Biochemist: The target is 6-carboxy-5,6,7,8-tetrahydropterin synthase from Gemmatimonadota, possibly just one domain of it: MFLLNVKASYDSAHFLRNYKGKCENLHGHHYVVEAGLAFEDVGEGGMAFDFGDAKRHLRAIANELDHRNINDIPPFTELEPSAENQARWIFQQMQARLGAEGQNLVYVKVWETPNQWAQYSPKPTW

The starting design is a 64-residue minibinder: QNEEYTEYMQYYDEMIERYQEKLREVLASPDADPEVIKFYRLMIALTRRERREYEEEQRRRQQQ

Predicted structure:
């Protein structure tokens, strides 16, 4: 069993609509997002999957959020743009982009700061 | 302790510097998107505000 991890980053702003019972002020973060793929074995080239392909897909998704107020980007026009909801949405986007290897995607983790992250996995990795 | 405070203040300073560097890179490009310029100016202002609010919150806690 092999686990492959790739990461990308984006700079975004957002606000939470009902935090503490009233609108919260706009906040900005430098986000780091990670995606993990699991494979049982390696292929002919001694690789389980091409890191370049995985990174390309994750970077394309990150670019959709980069330099933006996330509240202006569906589904975050209605969903709170919390790190938790970002992780789940990015998982779904990454899974779709990977095609057949989408079934190998096991987690997406979004870091709001170097010390704080939220992770989404449809099957618990814990 | 002072270590956590130092780490947060350093983090804010590092982020301000990062956004200033990004802004300089965008301004140096002949194809600079005005919305990206506005975005990084906003990020600098937001981070400076958060740094100030954190500093004030920590001062209030020390007075208790």
């Amino acid at each position: 069993m092999f686990l492959l991890n790739v990461k990308a980053s984006y700079d975004s702003a957002h606000f939470l609509r009902n935090y503490k019972g009233k609108c919260e002020n706009l906040h900005g973060h430098h986000y780091v997002v990670e995606a993990g793929l699991a494979f049982e074995d390696v292929g002919e080239g001694g690789m389980a999957f091409d890191f370049g392909d995985a990174k390309r897909h994750l970077r394309a998704i990150a670019n959709e959020l980069d330099h933006r107020n996330i509240n202006d980007i569906p589904p975050f026009t209605e969903l709170e743009p919390s790190a938790e909801n970002q992780a789940r949405w990015i998982f779904q986007q990454m899974q779709a982009r990977l095609g057949a290897e989408g079934q190998n995607l096991v987690y997406v983790k979004v870091w709001e700061t170097p010390n704080q992250w939220a992770q989404y996995s449809p099957k618990p990795t814990w | 302790q002072n270590e956590e405070y130092t780490e947060y203040m350093q983090y804010y300073d590092e982020m301000i510097e990062r956004y200033q560097e990004k802004l300089r890179e965008v301004l140096a490009s002949p194809d600079a998107d005005p919305e990206v310029i506005k975005f990084y100016r906003l990020m600098i202002a937001l981070t400076r505000r958060e740094r100030r609010e954190y500093e004030e919150e920590q001062r209030r806690r020390q007075q208790q």

How does it sit?

Structural biologist: Two helices lie against the target's strands and nearby loops. Helix 1 meets target D11, H30, T113 and P114, while helix 2 runs from H67 and R68, across D11 and S12, to the stretch from L26 to H29. The structures and all effects on binding are computed predictions, not measurements.

Biochemist: Binder R18 forms a salt bridge with target D11 and contacts H30, while Y40 hydrogen-bonds to target D11 and H67. Say whether R18->K with Y40->L raises binding.

Structural biologist: It doesn't; predicted binding drops. Lysine keeps the salt bridge and hydrogen bond but stops resting against target H30. Leucine only grazes H67 and cannot replace tyrosine's hydrogen bonds. Either loss could matter.

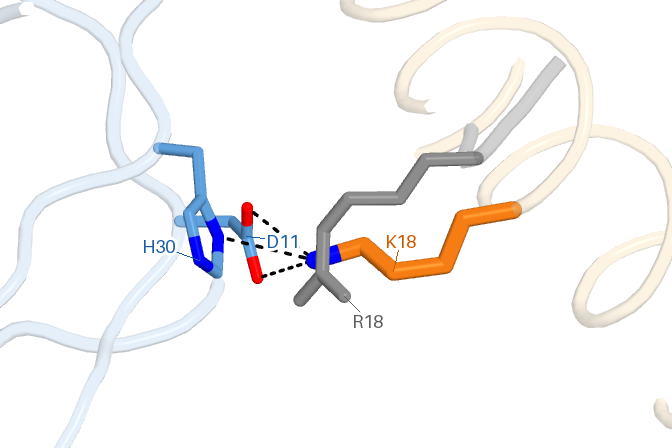
R18->K beside target D11 and H30, with the old side chain gray, the new one orange and target residues blue. These views use one predicted model apiece and draw its polar contacts as dashes; the discussion ignores those that don't recur across predictions.

Biochemist: Binder L42 rests on target L26, and E50 hydrogen-bonds to target H27. What do L42->S and E50->V do to affinity?

Structural biologist: They sharply reduce predicted affinity, leaving no reliable pose. Serine may be too small to cover target L26, and valine's side chain cannot hydrogen-bond.

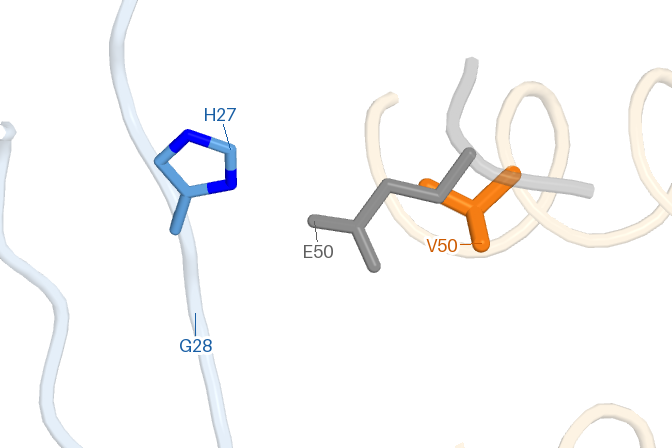
E50->V beside target H27 and G28.

Biochemist: Binder F39 lies against target D11, S12, H67 and R68, next to Y40. Is F39->M with Y40->R neutral?

Structural biologist: No, it's predicted to be very detrimental, and the model cannot place the binder with confidence. Removing both rings plausibly takes away a broad, rigid contact surface.

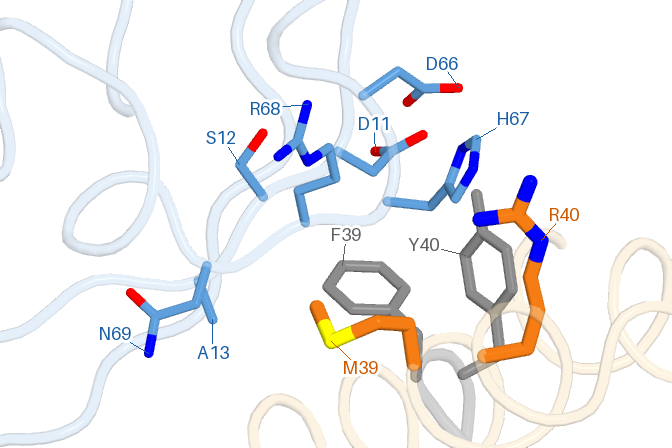
F39->M and Y40->R near target D11, S12, H67 and R68.

Biochemist: At that same pair, both touching target D11 and H67, would you expect F39->Y with Y40->S to help?

Structural biologist: No, it should greatly hinder engagement; again the pose is uncertain. Perhaps the added hydroxyl fits poorly at 39, or serine is too short at 40.

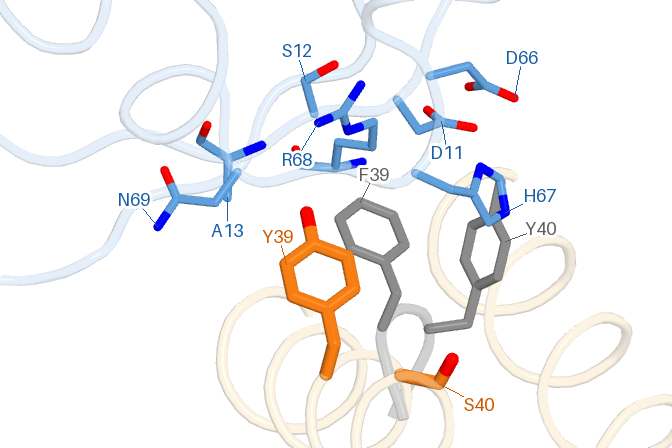
F39->Y and Y40->S near target D11, S12, H67 and R68.

Biochemist: Binder M43 covers target S12, G28 and H29, a helical turn from Y40's contact with H67. What's the verdict on Y40->K with M43->A?

Structural biologist: Unfavorable: much weaker predicted binding, without a dependable pose. Alanine probably leaves a gap, and lysine is a poor substitute for a ring.

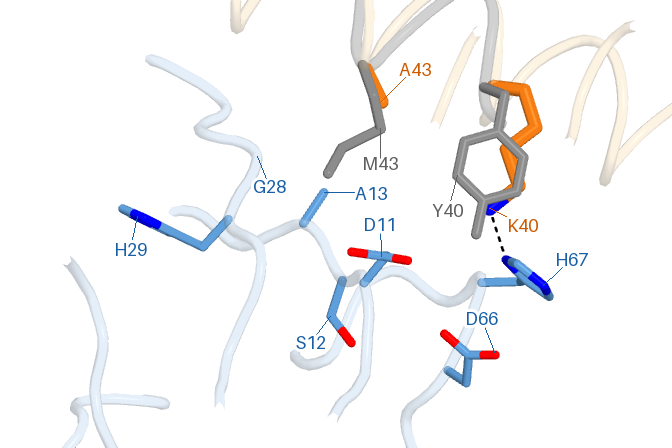
Y40->K and M43->A near target D11, S12, G28, H29 and H67.

Biochemist: Binder V36, F39 and Y40 all touch target H67, and L46 lies on target L26 and H27. Would V36->L, F39->I, Y40->E and L46->H together hurt?

Structural biologist: Yes, they're predicted to hurt badly. Glutamate still hydrogen-bonds to target H67, and histidine bonds to the L26 backbone, but L36 and I39 only brush the surface. Polar contacts apparently cannot make up for the lost packing.

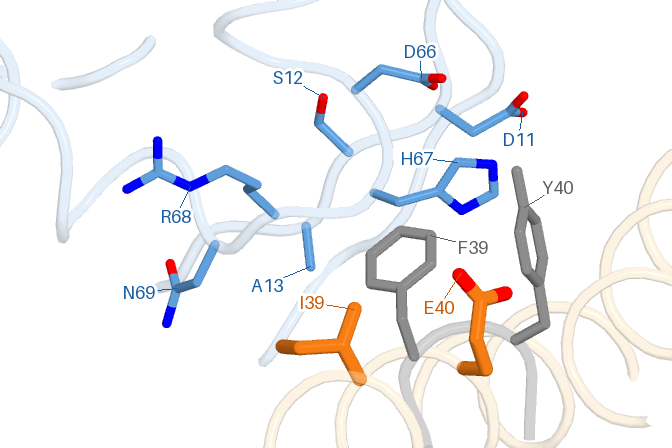
F39->I and Y40->E near target D11, S12, H67 and R68.

Biochemist: Binder Q20 and E21 have no lasting contacts, V36 touches target H67, and E50 bonds to target H27. Say whether Q20->K, E21->R, V36->L and E50->N raise binding.

Structural biologist: They do in the prediction, so this becomes the current lead. L36 stays on target H67, N50 hydrogen-bonds to the G28 backbone, and K20 and R21 make no steady contact. Binder Y8 also engages target T113 and N115, though helix 1 loses its hydrogen bonds to H30. Asparagine may suit that backbone, but no swap can be credited alone.

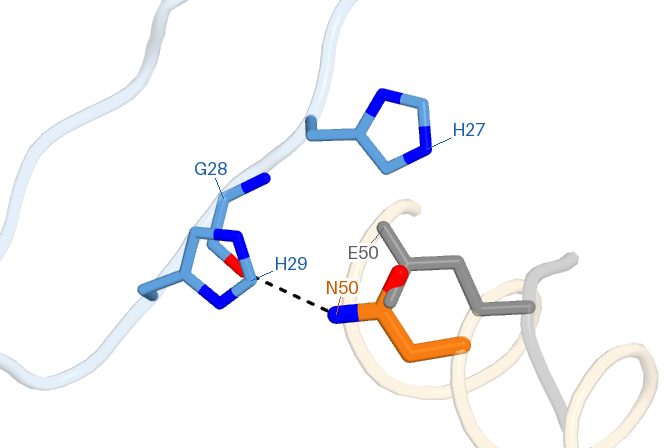
E50->N beside target H27, G28 and H29.

Biochemist: Binder M15 rests on target H30, and R49 bonds to the target's L26 backbone. What do M15->L and R49->Q do to affinity?

Structural biologist: They raise predicted affinity, and both carry forward. Leucine keeps the contact with target H30, while glutamine just skims L26 and H27. The contacts don't explain the gain.

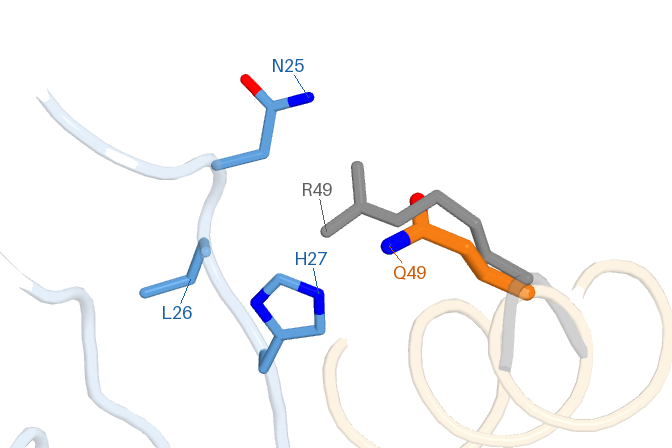
R49->Q beside target N25, L26 and H27.

Biochemist: Binder E4 grazes target N115, and F39 now covers target D11, S12 and H67. Is E4->Q with F39->A neutral?

Structural biologist: No, the modelled effect is strongly detrimental. Glutamine grazes target N115 as before, but alanine reaches only H67. Uncovering D11 and S12 is the likelier cause.

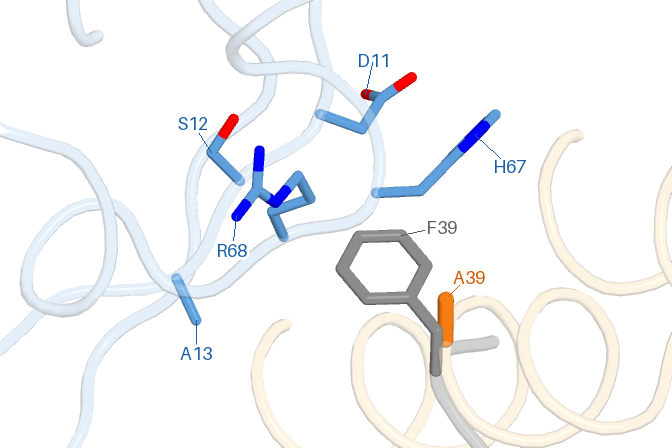
F39->A near target D11, S12 and H67.

Biochemist: Binder Y8 contacts target T113, P114 and N115, L15 sits on target H30, and A45 has no steady partner. Would you expect Y8->M, L15->Q and A45->R to help?

Structural biologist: Yes, they should help, and this is now the current lead. M8 lies on target P114, Q15 stays on H30, and R45 brushes L26. Binder E4 gains a hydrogen bond to target N115, and R18 regains its hold on H30. Those neighboring gains may outweigh the tyrosine's lost bonds.

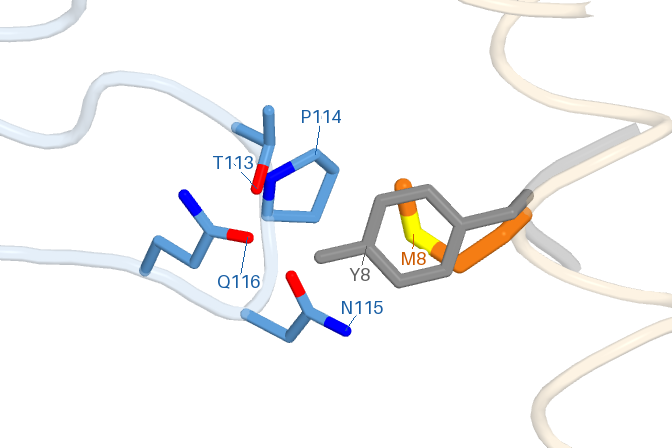
Y8->M beside target T113, P114 and N115.

Biochemist: With binder E4 bonded to target N115 and F39 on target D11, S12 and H67, what's the verdict on E4->A with F39->Q?

Structural biologist: Unfavorable: weaker predicted binding. Alanine lets go of target N115, glutamine keeps only H67, and binder Y40 loses its hydrogen bond there. A flexible amide seems unable to cover what the ring did, though either swap may contribute.

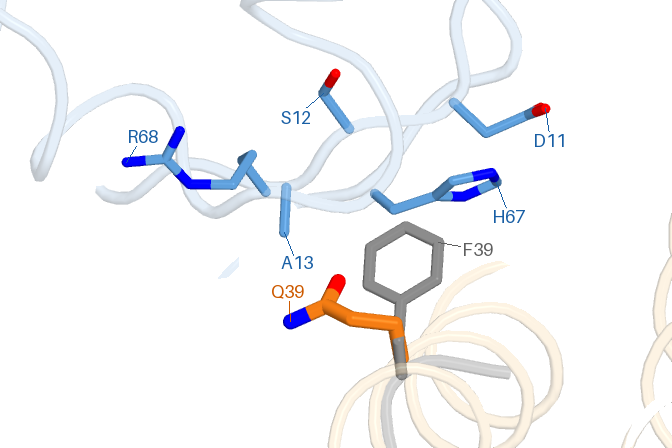
F39->Q near target D11, S12 and H67.

Biochemist: Binder Y11 leans on target P114, and L42 on target L26. Would Y11->D with L42->R hurt?

Structural biologist: Yes, severely in the prediction, with no trustworthy pose. Both swaps put charges against nonpolar side chains, which probably makes burial costly.

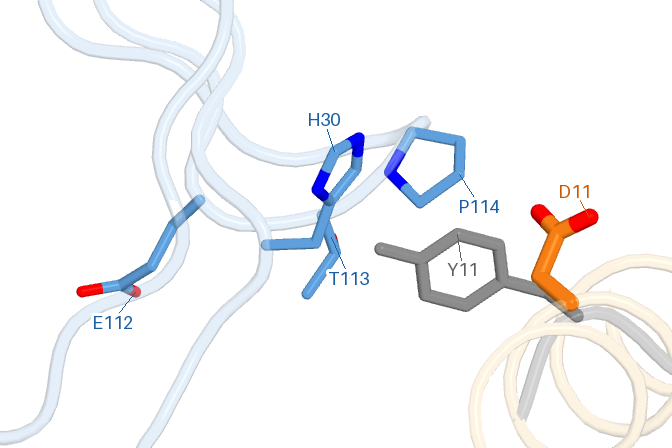
Y11->D, with the variant laid onto the earlier design's pose, near target H30, E112, T113 and P114.

Biochemist: Binder Y12 grazes target T113, L46 covers target L26, H27 and G28, and N50 bonds to the G28 backbone. Say whether Y12->R, L46->N and N50->V raise binding.

Structural biologist: They don't; predicted binding falls steeply. R12 still only grazes the target, N46 trades packing for backbone bonds to L26 and G28, and V50 loses contact. Binder Y40 also leaves target H67. Those new bonds seem poor compensation for leucine's nonpolar cover.

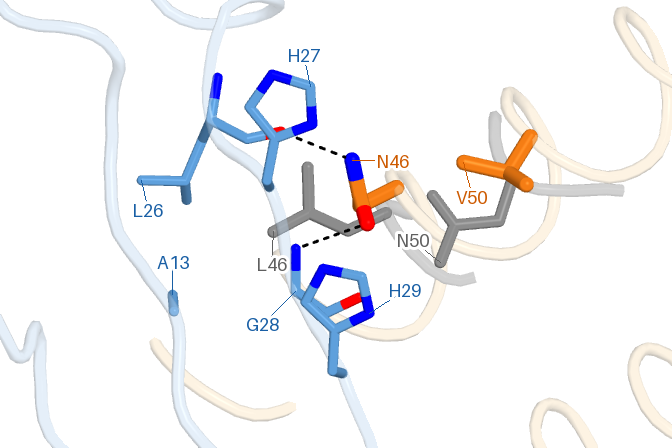
L46->N and N50->V near target L26, H27 and G28.

Biochemist: Binder R18 holds target D11 and H30, L46 spans target L26 to G28, and Q49 now bonds to the L26 backbone. What do R18->A, L46->H and Q49->L do to affinity?

Structural biologist: They greatly reduce computed affinity. A18 and L49 lose contact, and H46 retains only target L26, through packing and a backbone bond. Losing the salt bridge while weakening helix 2 probably adds up.

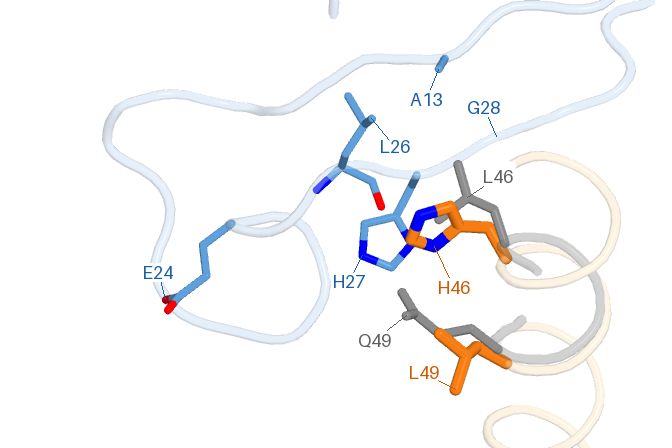
L46->H and Q49->L near target L26, H27 and G28.

Biochemist: Binder T6 has no steady contact, while R18 pairs with target D11 and bonds to H30. Is T6->Y with R18->F neutral?

Structural biologist: No, it's predicted to be detrimental. Y6 stays clear of the target, and F18 only brushes D11. The missing charge and hydrogen bond at 18 are the likely explanation.

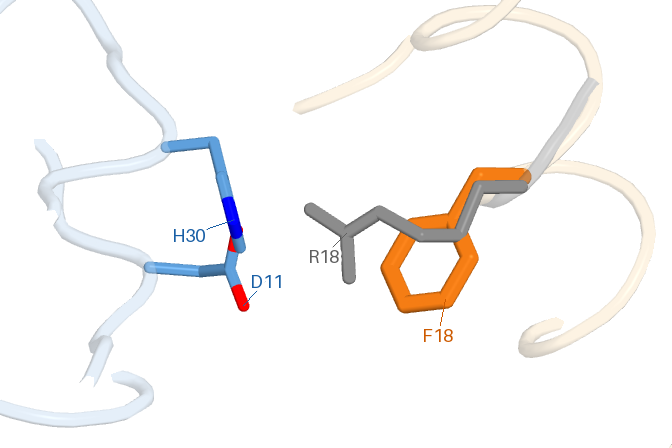
R18->F beside target D11 and H30.

Biochemist: Binder Y12 and E53 skim target T113 and H27, respectively, and F39 covers target D11, S12 and H67. Would you expect Y12->L, F39->L and E53->N to help?

Structural biologist: No, they should hinder engagement considerably. L12 and N53 lose touch, and L39 retains only target H67. That echoes alanine and glutamine at 39, suggesting that greasiness is insufficient without the ring's size and shape.

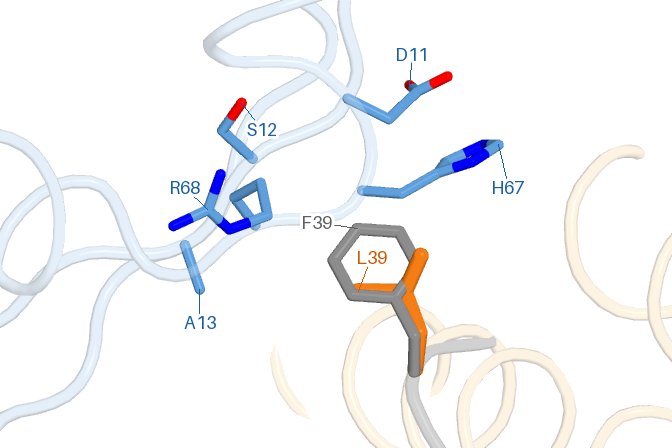
F39->L near target D11, S12 and H67.

Biochemist: Binder Y19 hydrogen-bonds to target D11, L46 covers target L26 to G28, and N50 bonds to the G28 backbone. What's the verdict on Y19->E, L46->Y and N50->S?

Structural biologist: Unfavorable: far weaker predicted binding. E19 and S50 lose contact, the glutamate perhaps repelled by target D11. Y46 keeps leucine's partners, but binder L42 and M43 lose target L26 and S12, respectively, so its bulk may displace them.

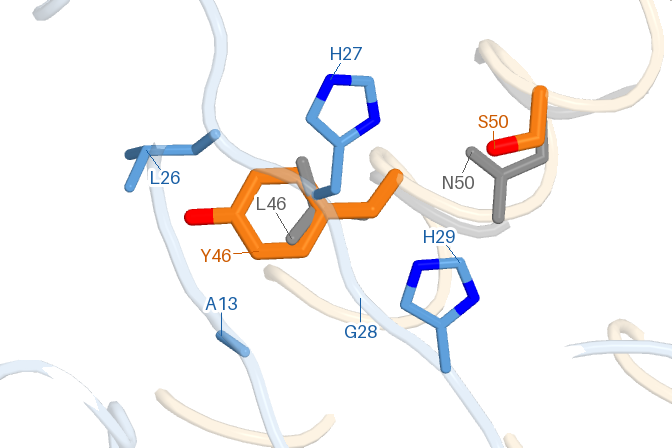
L46->Y and N50->S near target L26, H27 and G28.

Biochemist: Which design is best overall?

Structural biologist: The current lead, carrying Y8->M, M15->Q by way of leucine, Q20->K, E21->R, V36->L, A45->R, R49->Q and E50->N. It is predicted to bind far better than the start, with a confidently modelled interface.

Its sequence is: QNEEYTEMMQYYDEQIERYKRKLREVLASPDADPELIKFYRLMIRLTRQNRREYEEEQRRRQQQ

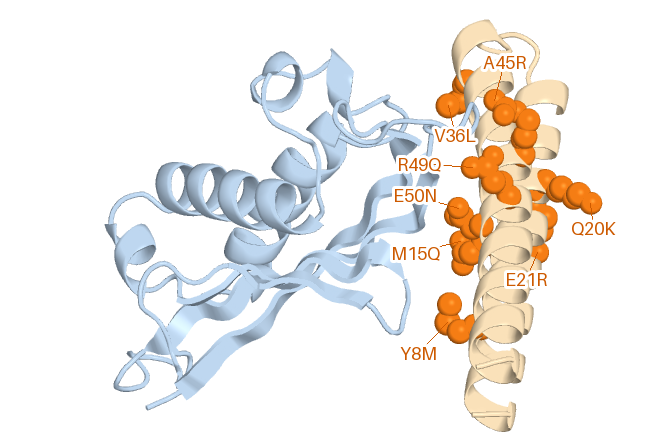
The whole final complex, with the target pale blue, the binder pale orange and side chains that differ from the start as orange spheres.

Biochemist: What does this target want from a binder?

Structural biologist: The predictions favor a nonpolar face on helix 2: F39 over target D11, S12 and H67, L36 and Y40 against H67, M43 over S12, G28 and H29, and leucines at 42 and 46 around L26. Beyond these, the binder's Q49 and N50 offer amides to the target backbone.

On helix 1, they favor R18 and Y19 as partners for target D11, Q15 and R18 against H30, M8 and Y11 on P114, and E4 bonding to N115.

They disfavor replacing the rings at binder 39 and 40, removing arginine at 18, shrinking 43, or putting polar or charged groups at 11, 42 and 46. Since the swaps always came in groups, each preference is an inference, best supported where a pattern recurs, as at 39.